# Fitting a minibinder to a bacterial dehydratase

A tryptophan juts from a helix of this target, a putative bacterial pterin-4-alpha-carbinolamine dehydratase, offering a broad ring for a binder to lean on. Here, mutants of a 78-residue minibinder were each compared with the baseline, the best design up to that point. Every structure and outcome was computed, and nothing was measured in a lab.

Target: MAQKKCTPCKGGVHPLDSDGIESHLKQLLGWKLQDGALTKTFTFRDYYEITAFVNAVAWIAHREDHHPDITFGYKNCRIVFITHAVKGLTENDFIAAAKVDRIFS

Starting binder: SKAEKKFILSRLKNIIVRFLEKNGVDPKKVKEVKKDLKKMTAEEVIKYLPYMESLLPEKYKPSLRLILKIVAVIADTA

Modelled complex:
Amino acid sequence: MAQKKCTPCKGGVHPLDSDGIESHLKQLLGWKLQDGALTKTFTFRDYYEITAFVNAVAWIAHREDHHPDITFGYKNCRIVFITHAVKGLTENDFIAAAKVDRIFS
Amino acid sequence: SKAEKKFILSRLKNIIVRFLEKNGVDPKKVKEVKKDLKKMTAEEVIKYLPYMESLLPEKYKPSLRLILKIVAVIADTA
Repeated sequence: MAQKKCTPCKGGVHPLDSDGIESHLKQLLGWKLQDGALTKTFTFRDYYEITAFVNAVAWIAHREDHHPDITFGYKNCRIVFITHAVKGLTENDFIAAAKVDRIFS
Repeated sequence: SKAEKKFILSRLKNIIVRFLEKNGVDPKKVKEVKKDLKKMTAEEVIKYLPYMESLLPEKYKPSLRLILKIVAVIADTA
């Protein structure tokens, strides 16, 4: 999944149905549906690790042209993916999430 | 994209410098590292890791290694 590329959400893109969401979700570790969005919280030793991580996530988002909401404090960082154009989840959300997880592999 | 990569690398370099300052590295050594990092590519920064680790107490080396894994994401352009 992390080896795939995000594609533009043009030309009548449809959100994944329940089966598609569950199939993609089981390929990830620690990601959950929360309010219809793909969510994971990462915990770090200090603020320097978090800010470095946030910069990596920003780089991935720019490269894939698919951007999460990022919320972070001193030790915790919450990453939230959703495809706003369709008000749901697409394969892009799962591709981007997998790429974020790959930072640690 | 090229400008964005350069910008993100610059921010990571600044994070590295601040990390070294916070964790008791000799200020003169930190200034030298800052000067060296300014001109480095992401690949060169990764190769610089052993020297930067040598400046730190053992307990802080894992955090520096994690930060450098993040630099490696920037170096991967494929």

In the starting model, binder helix 1 ran from the target's His62 and Trp59 to its Tyr48. Binder helix 4 covered a largely hydrophobic patch including target Ala52, Phe53, Ala56, Ile103 and Phe104.

## 1. Lys5→Leu/Ile67→Glu/Ile70→Val

This mutant was predicted to bind worse and had no reliable pose. Lys5 had rested on target Trp59, while both isoleucines flanked target Ala52. Burying a charge at position 67 was a plausible cause, though the mutations were not separated here.

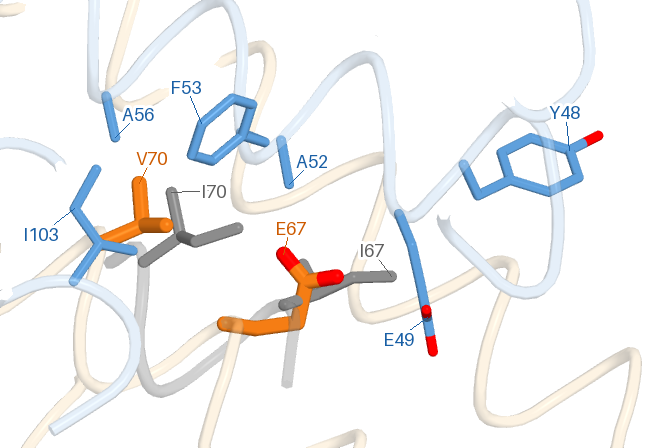
Ile67→Glu and Ile70→Val near target Tyr48, Ala52 and Phe53, with old side chains gray, new ones orange and target residues blue. Only one of the repeated predictions is pictured each time, with dashes for its possible hydrogen bonds; the description keeps to bonds found in a majority of the models.

## 2. Ile8→Met/Phe19→Trp/Asp76→Gln

Predicted binding hardly moved. Met8 kept target Trp59 and reached Asn55, while Trp19 stayed on target Tyr48 and hydrogen-bonded to Asp46. Position 76 had no stable partner either way. Binder Ile67 lost its contacts, perhaps cancelling the gains, and the baseline stayed.

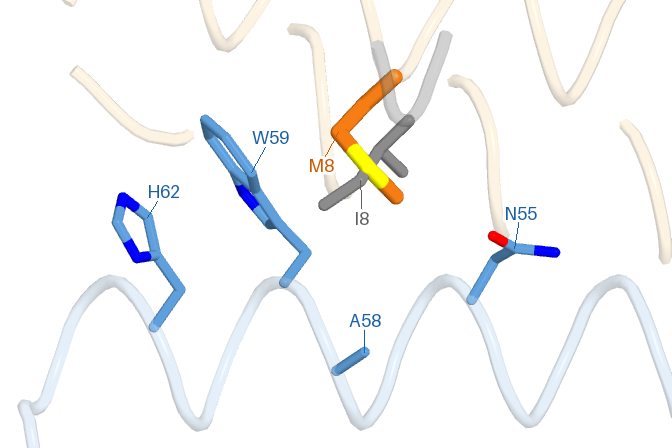
Ile8→Met beside target Asn55 and Trp59.

## 3. Lys5→Ala/Ile8→Leu/Leu66→Lys

These mutations worsened predicted binding and left the binder's placement uncertain. Lys5 and Ile8 had touched target Trp59, and Leu66 had nestled against target Phe44, Glu49 and Phe104. Lysine might have suited that glutamate, but probably not the neighboring rings.

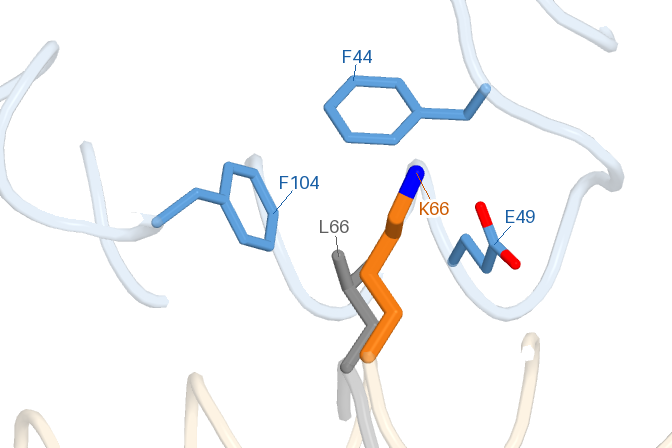
Leu66→Lys among target Phe44, Glu49 and Phe104.

## 4. Ala78→Asn

Changing the last residue made no real difference to predicted binding. Alanine had no lasting contact, and asparagine only grazed target Arg63. The mutation was set aside.

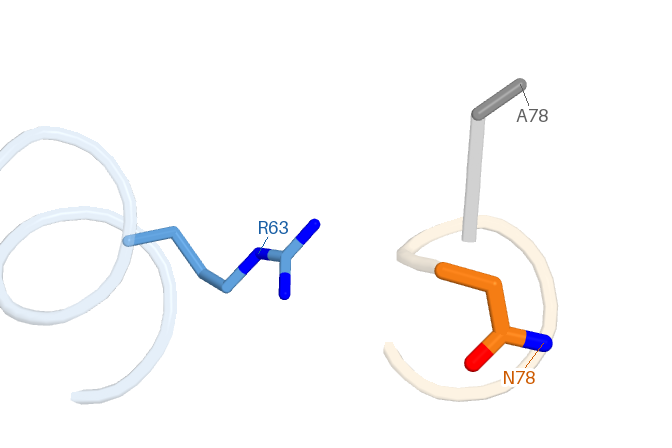
Ala78→Asn near target Arg63, with the old binder overlaid on the new pose.

## 5. Val73→Phe

This mutant was predicted to bind far better and became the baseline. From helix 4, valine had reached only target Ile103, whereas phenylalanine also met Ile60 and Arg102. The larger ring likely filled hydrophobic space that valine had left open. Nearby, binder Ile70 gained target Phe104, and binder Ile74 took over its contact with target Ala56.

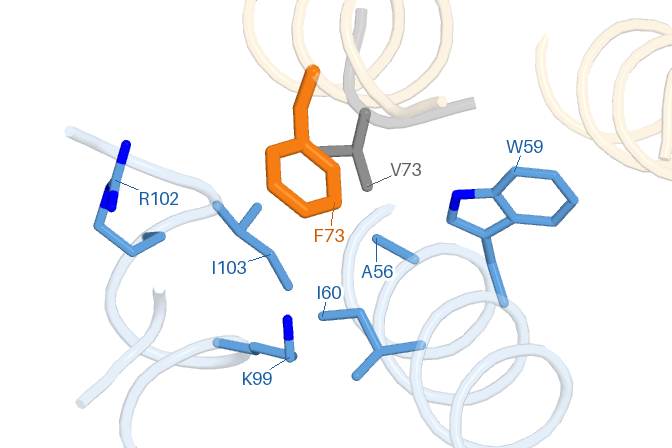
Val73→Phe among target Ile60, Arg102 and Ile103.

## 6. Lys22→Leu/Thr77→Asn

The pair was predicted to bind far worse, with no dependable pose. Lys22 had lain against target Tyr48. Thr77, in the binder's tail, had hydrogen-bonded to target Trp59 and touched Arg63. Either mutation could have been responsible.

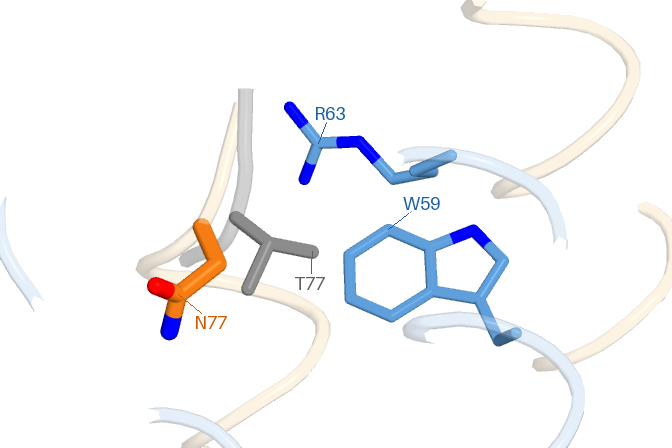
Thr77→Asn beside target Trp59 and Arg63.

## 7. Ile70→Val

Trimming this helix 4 residue left predicted binding about level. Valine held on to target Ala52 and Phe104 but lost Phe53, so a smaller hydrophobic side chain seemed sufficient. The baseline kept isoleucine.

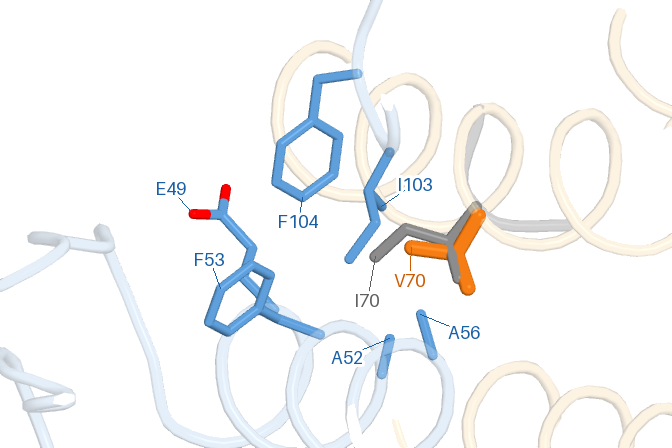
Ile70→Val facing target Ala52, Phe53 and Phe104.

## 8. Thr77→Ser

Serine was predicted to bind about as well as threonine and was not adopted. It still touched target Trp59, but without the hydrogen bond or the contact with target Arg63, suggesting that neither was essential.

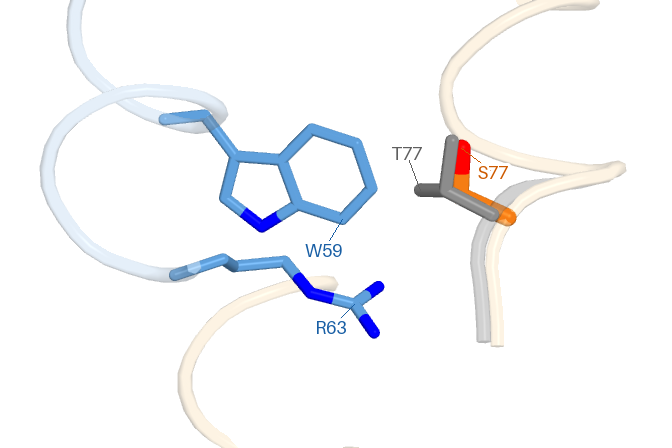
Thr77→Ser next to target Trp59 and Arg63.

## 9. Leu12→Ala/Ile15→Asn/Ile74→Phe

Predicted binding was far worse, and the binder could not be placed with confidence. Leu12 had covered target Ala52, Ile15 had spanned target Tyr48, Thr51 and Ala52, and Ile74 had met target Ala56 and Trp59. The first two mutations probably stripped hydrophobic cover from helix 1, while the third may have crowded helix 4.

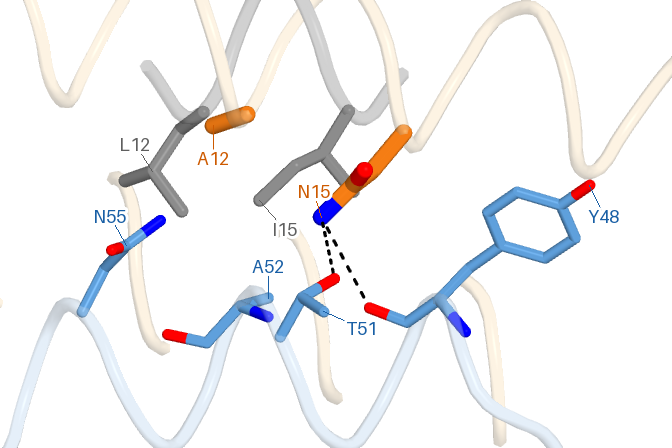
Leu12→Ala and Ile15→Asn opposite target Tyr48, Thr51 and Ala52.

## 10. Ile70→Glu

With glutamate here, the design was predicted to bind far worse and gave no trustworthy pose. Isoleucine had sat among target Ala52, Phe53 and Phe104. Since valine was tolerated, the likely problem was a carboxylate giving up water for nonpolar surroundings.

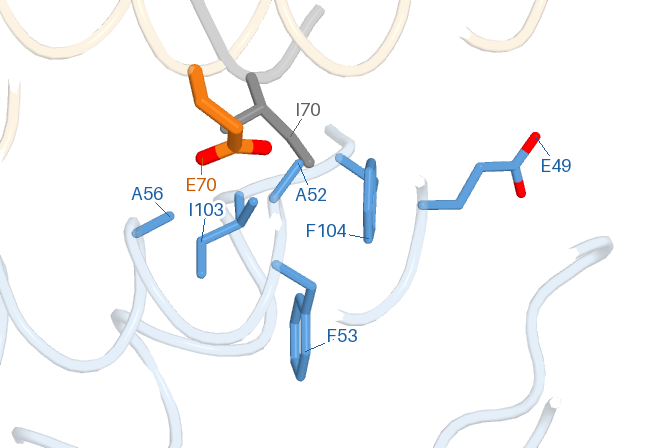
Ile70→Glu amid target Glu49, Ala52, Phe53 and Phe104.

## 11. Ser1→Tyr/Phe19→Leu

The prediction was essentially unchanged, so the baseline stood. Ser1 had brushed target Trp59, while Tyr1 leaned on target Arg63. Leu19 preserved the contact with target Tyr48, although binder Lys22 slipped off that ring. Position 19 apparently did not need to be aromatic.

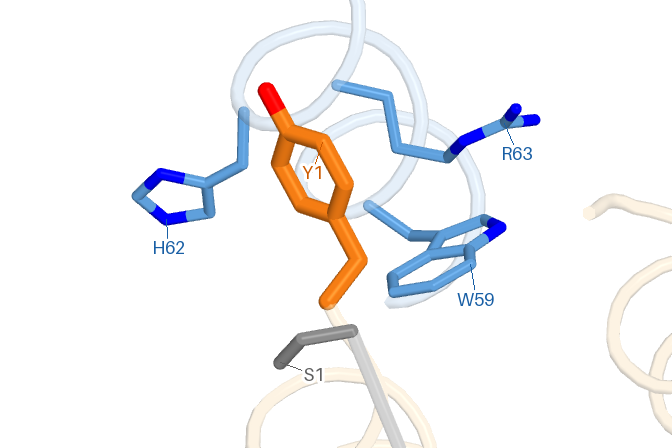
Ser1→Tyr near target Trp59, His62 and Arg63.

## 12. Ile15→Phe/Phe19→Arg/Ile74→Met

This combination was predicted to bind far worse, leaving no credible pose to inspect. Ile15 and Phe19 had shared target Tyr48, and Ile74 had bridged target Ala56 and Trp59. Bulk at 15, charge at 19 or a longer chain at 74 could each have spoiled the fit.

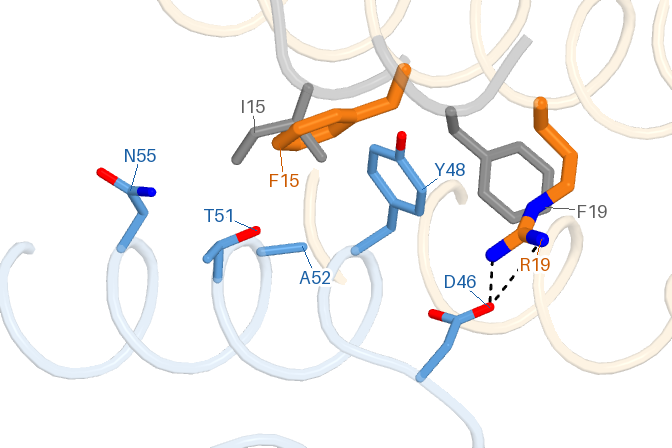
Ile15→Phe and Phe19→Arg around target Asp46, Tyr48 and Thr51.

## 13. Lys22→Leu

On its own, this helix 1 mutation made predicted binding far worse, so it could have accounted for mutant 6. Leucine still touched target Tyr48, and the only loss was binder Arg11's packing against target Asn55. The contacts did not explain so large a drop.

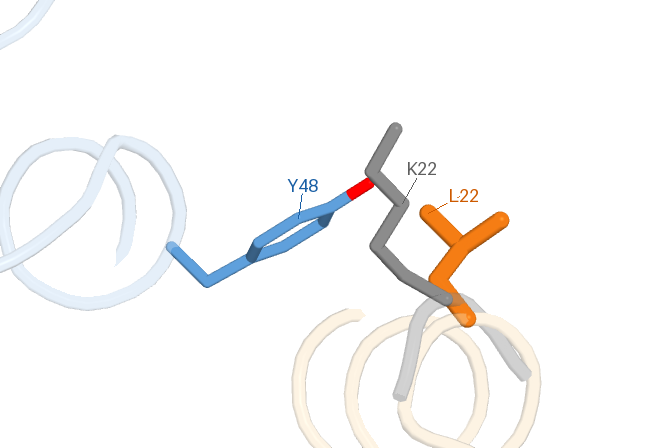
Lys22→Leu beside target Tyr48.

## 14. Glu4→Phe/Ala78→Asn

Far better predicted binding made this pair the new baseline. Glu4 had hydrogen-bonded to target His62, whereas Phe4 lay against both that histidine and target Trp59. Residue 78 made the same backbone hydrogen bond to target Arg63 before and after. Because Ala78→Asn alone had been neutral on the starting design, the new aromatic packing probably supplied the gain.

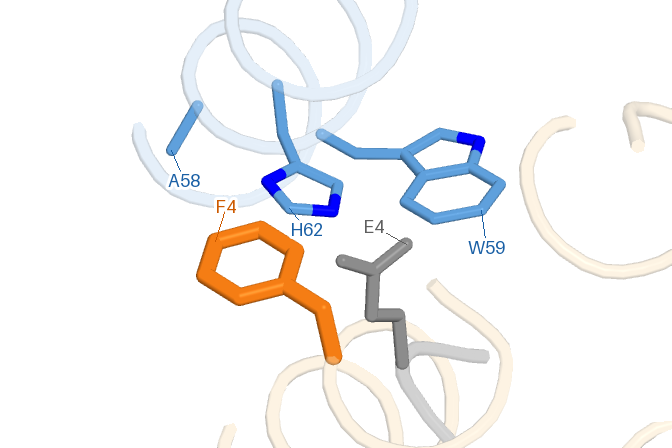
Glu4→Phe alongside target Trp59 and His62.

## 15. Ser63→Tyr/Leu66→Glu/Thr77→Ile

This mutant was expected to bind far worse, and its pose was unresolved. Ser63 had hydrogen-bonded to target Asp46 and Glu49, Leu66 had touched target Glu49 and Phe104, and Thr77 had bonded to target Trp59. Tyrosine may have been too large for serine's place, and Glu66 may have been repelled by target Glu49.

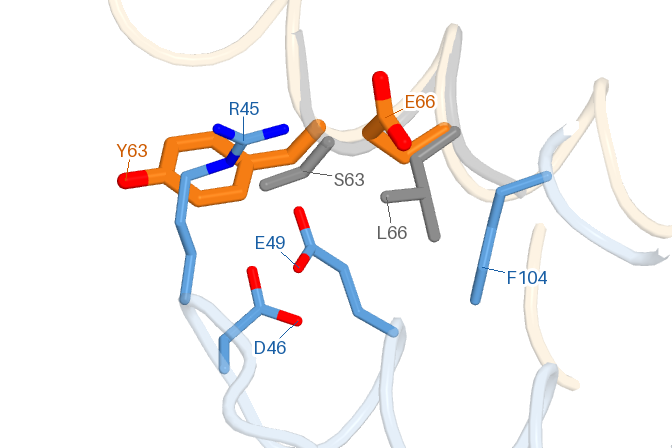
Ser63→Tyr and Leu66→Glu near target Asp46, Glu49 and Phe104, with the mutant overlaid on the earlier pose.

## 16. Ile8→Ser/Thr77→Glu

Predicted binding fell sharply. Ser8 replaced packing against target Asn55 with a backbone hydrogen bond. Glu77 gave up the hydrogen bond to target Trp59 and formed a salt bridge with target Arg63, which lost its bond to binder Asn78. The new polar contacts perhaps could not repay the loss of hydrophobic surface.

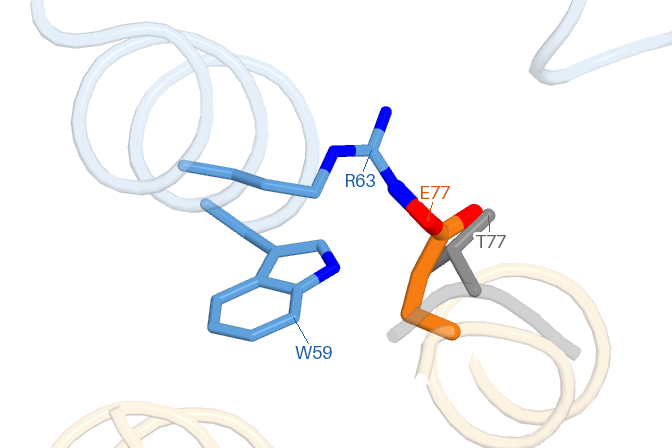
Thr77→Glu by target Trp59 and Arg63.

## 17. Phe4→Leu/Lys5→Ile

Together, these helix 1 mutations were predicted to make binding far worse. Both residues still touched target Trp59, and Leu4 retained target His62, so their contacts offered little explanation. Leucine may have been a poor substitute for a flat ring, or Lys5's charge may have mattered.

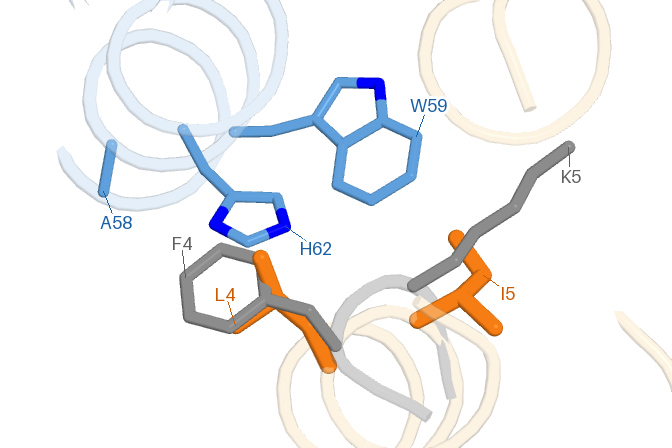
Phe4→Leu and Lys5→Ile against target Trp59 and His62.

## 18. Arg11→Asn/Arg18→Ala/Ile74→Val

This mutant was predicted to bind better, and all three mutations were kept. Asn11 preserved the hydrogen bond to target Asn55, Ala18 still touched target Tyr48, and Val74 met target Ala56 as well as Trp59. Shorter side chains may have done the same work with less flexibility to lose, but no single mutation could be credited.

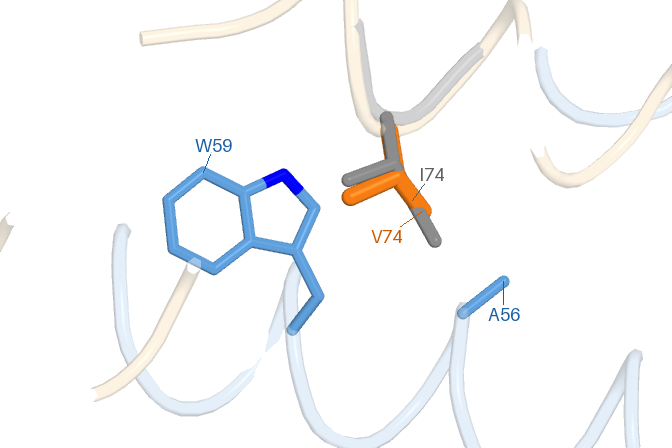
Ile74→Val facing target Ala56 and Trp59.

## What this target wants from a binder

Mutant 18 was the best overall, predicted to bind far better than the start. It carried Glu4→Phe/Arg11→Asn/Arg18→Ala/Val73→Phe/Ile74→Val/Ala78→Asn.

Final binder: SKAFKKFILSNLKNIIVAFLEKNGVDPKKVKEVKKDLKKMTAEEVIKYLPYMESLLPEKYKPSLRLILKIVAFVADTN

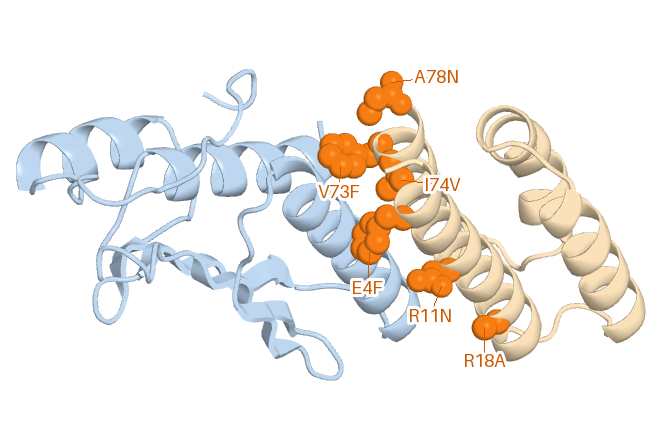
The final complex, with the target pale blue, the binder pale orange and side chains that differ from the start as orange spheres.

The predictions favored phenylalanine at binder position 73, against target Ile60, Arg102 and Ile103, and probably at position 4, against target Trp59 and His62. They favored medium-sized aliphatic residues at 12, 15, 67, 70 and 74, over the target's small Ala52 and Ala56, with leucine at 66 and a hydrophobic residue at 19.

Around that core, they favored keeping Lys22 near target Tyr48 and were compatible with small hydrogen-bonding residues at 11, 63 and 77. The clearest things to avoid were glutamate at 70 and leucine at 22. Combined mutants also argued, less directly, against charge at 19, 66 or 67 and against extra bulk at 15, 63 or 74.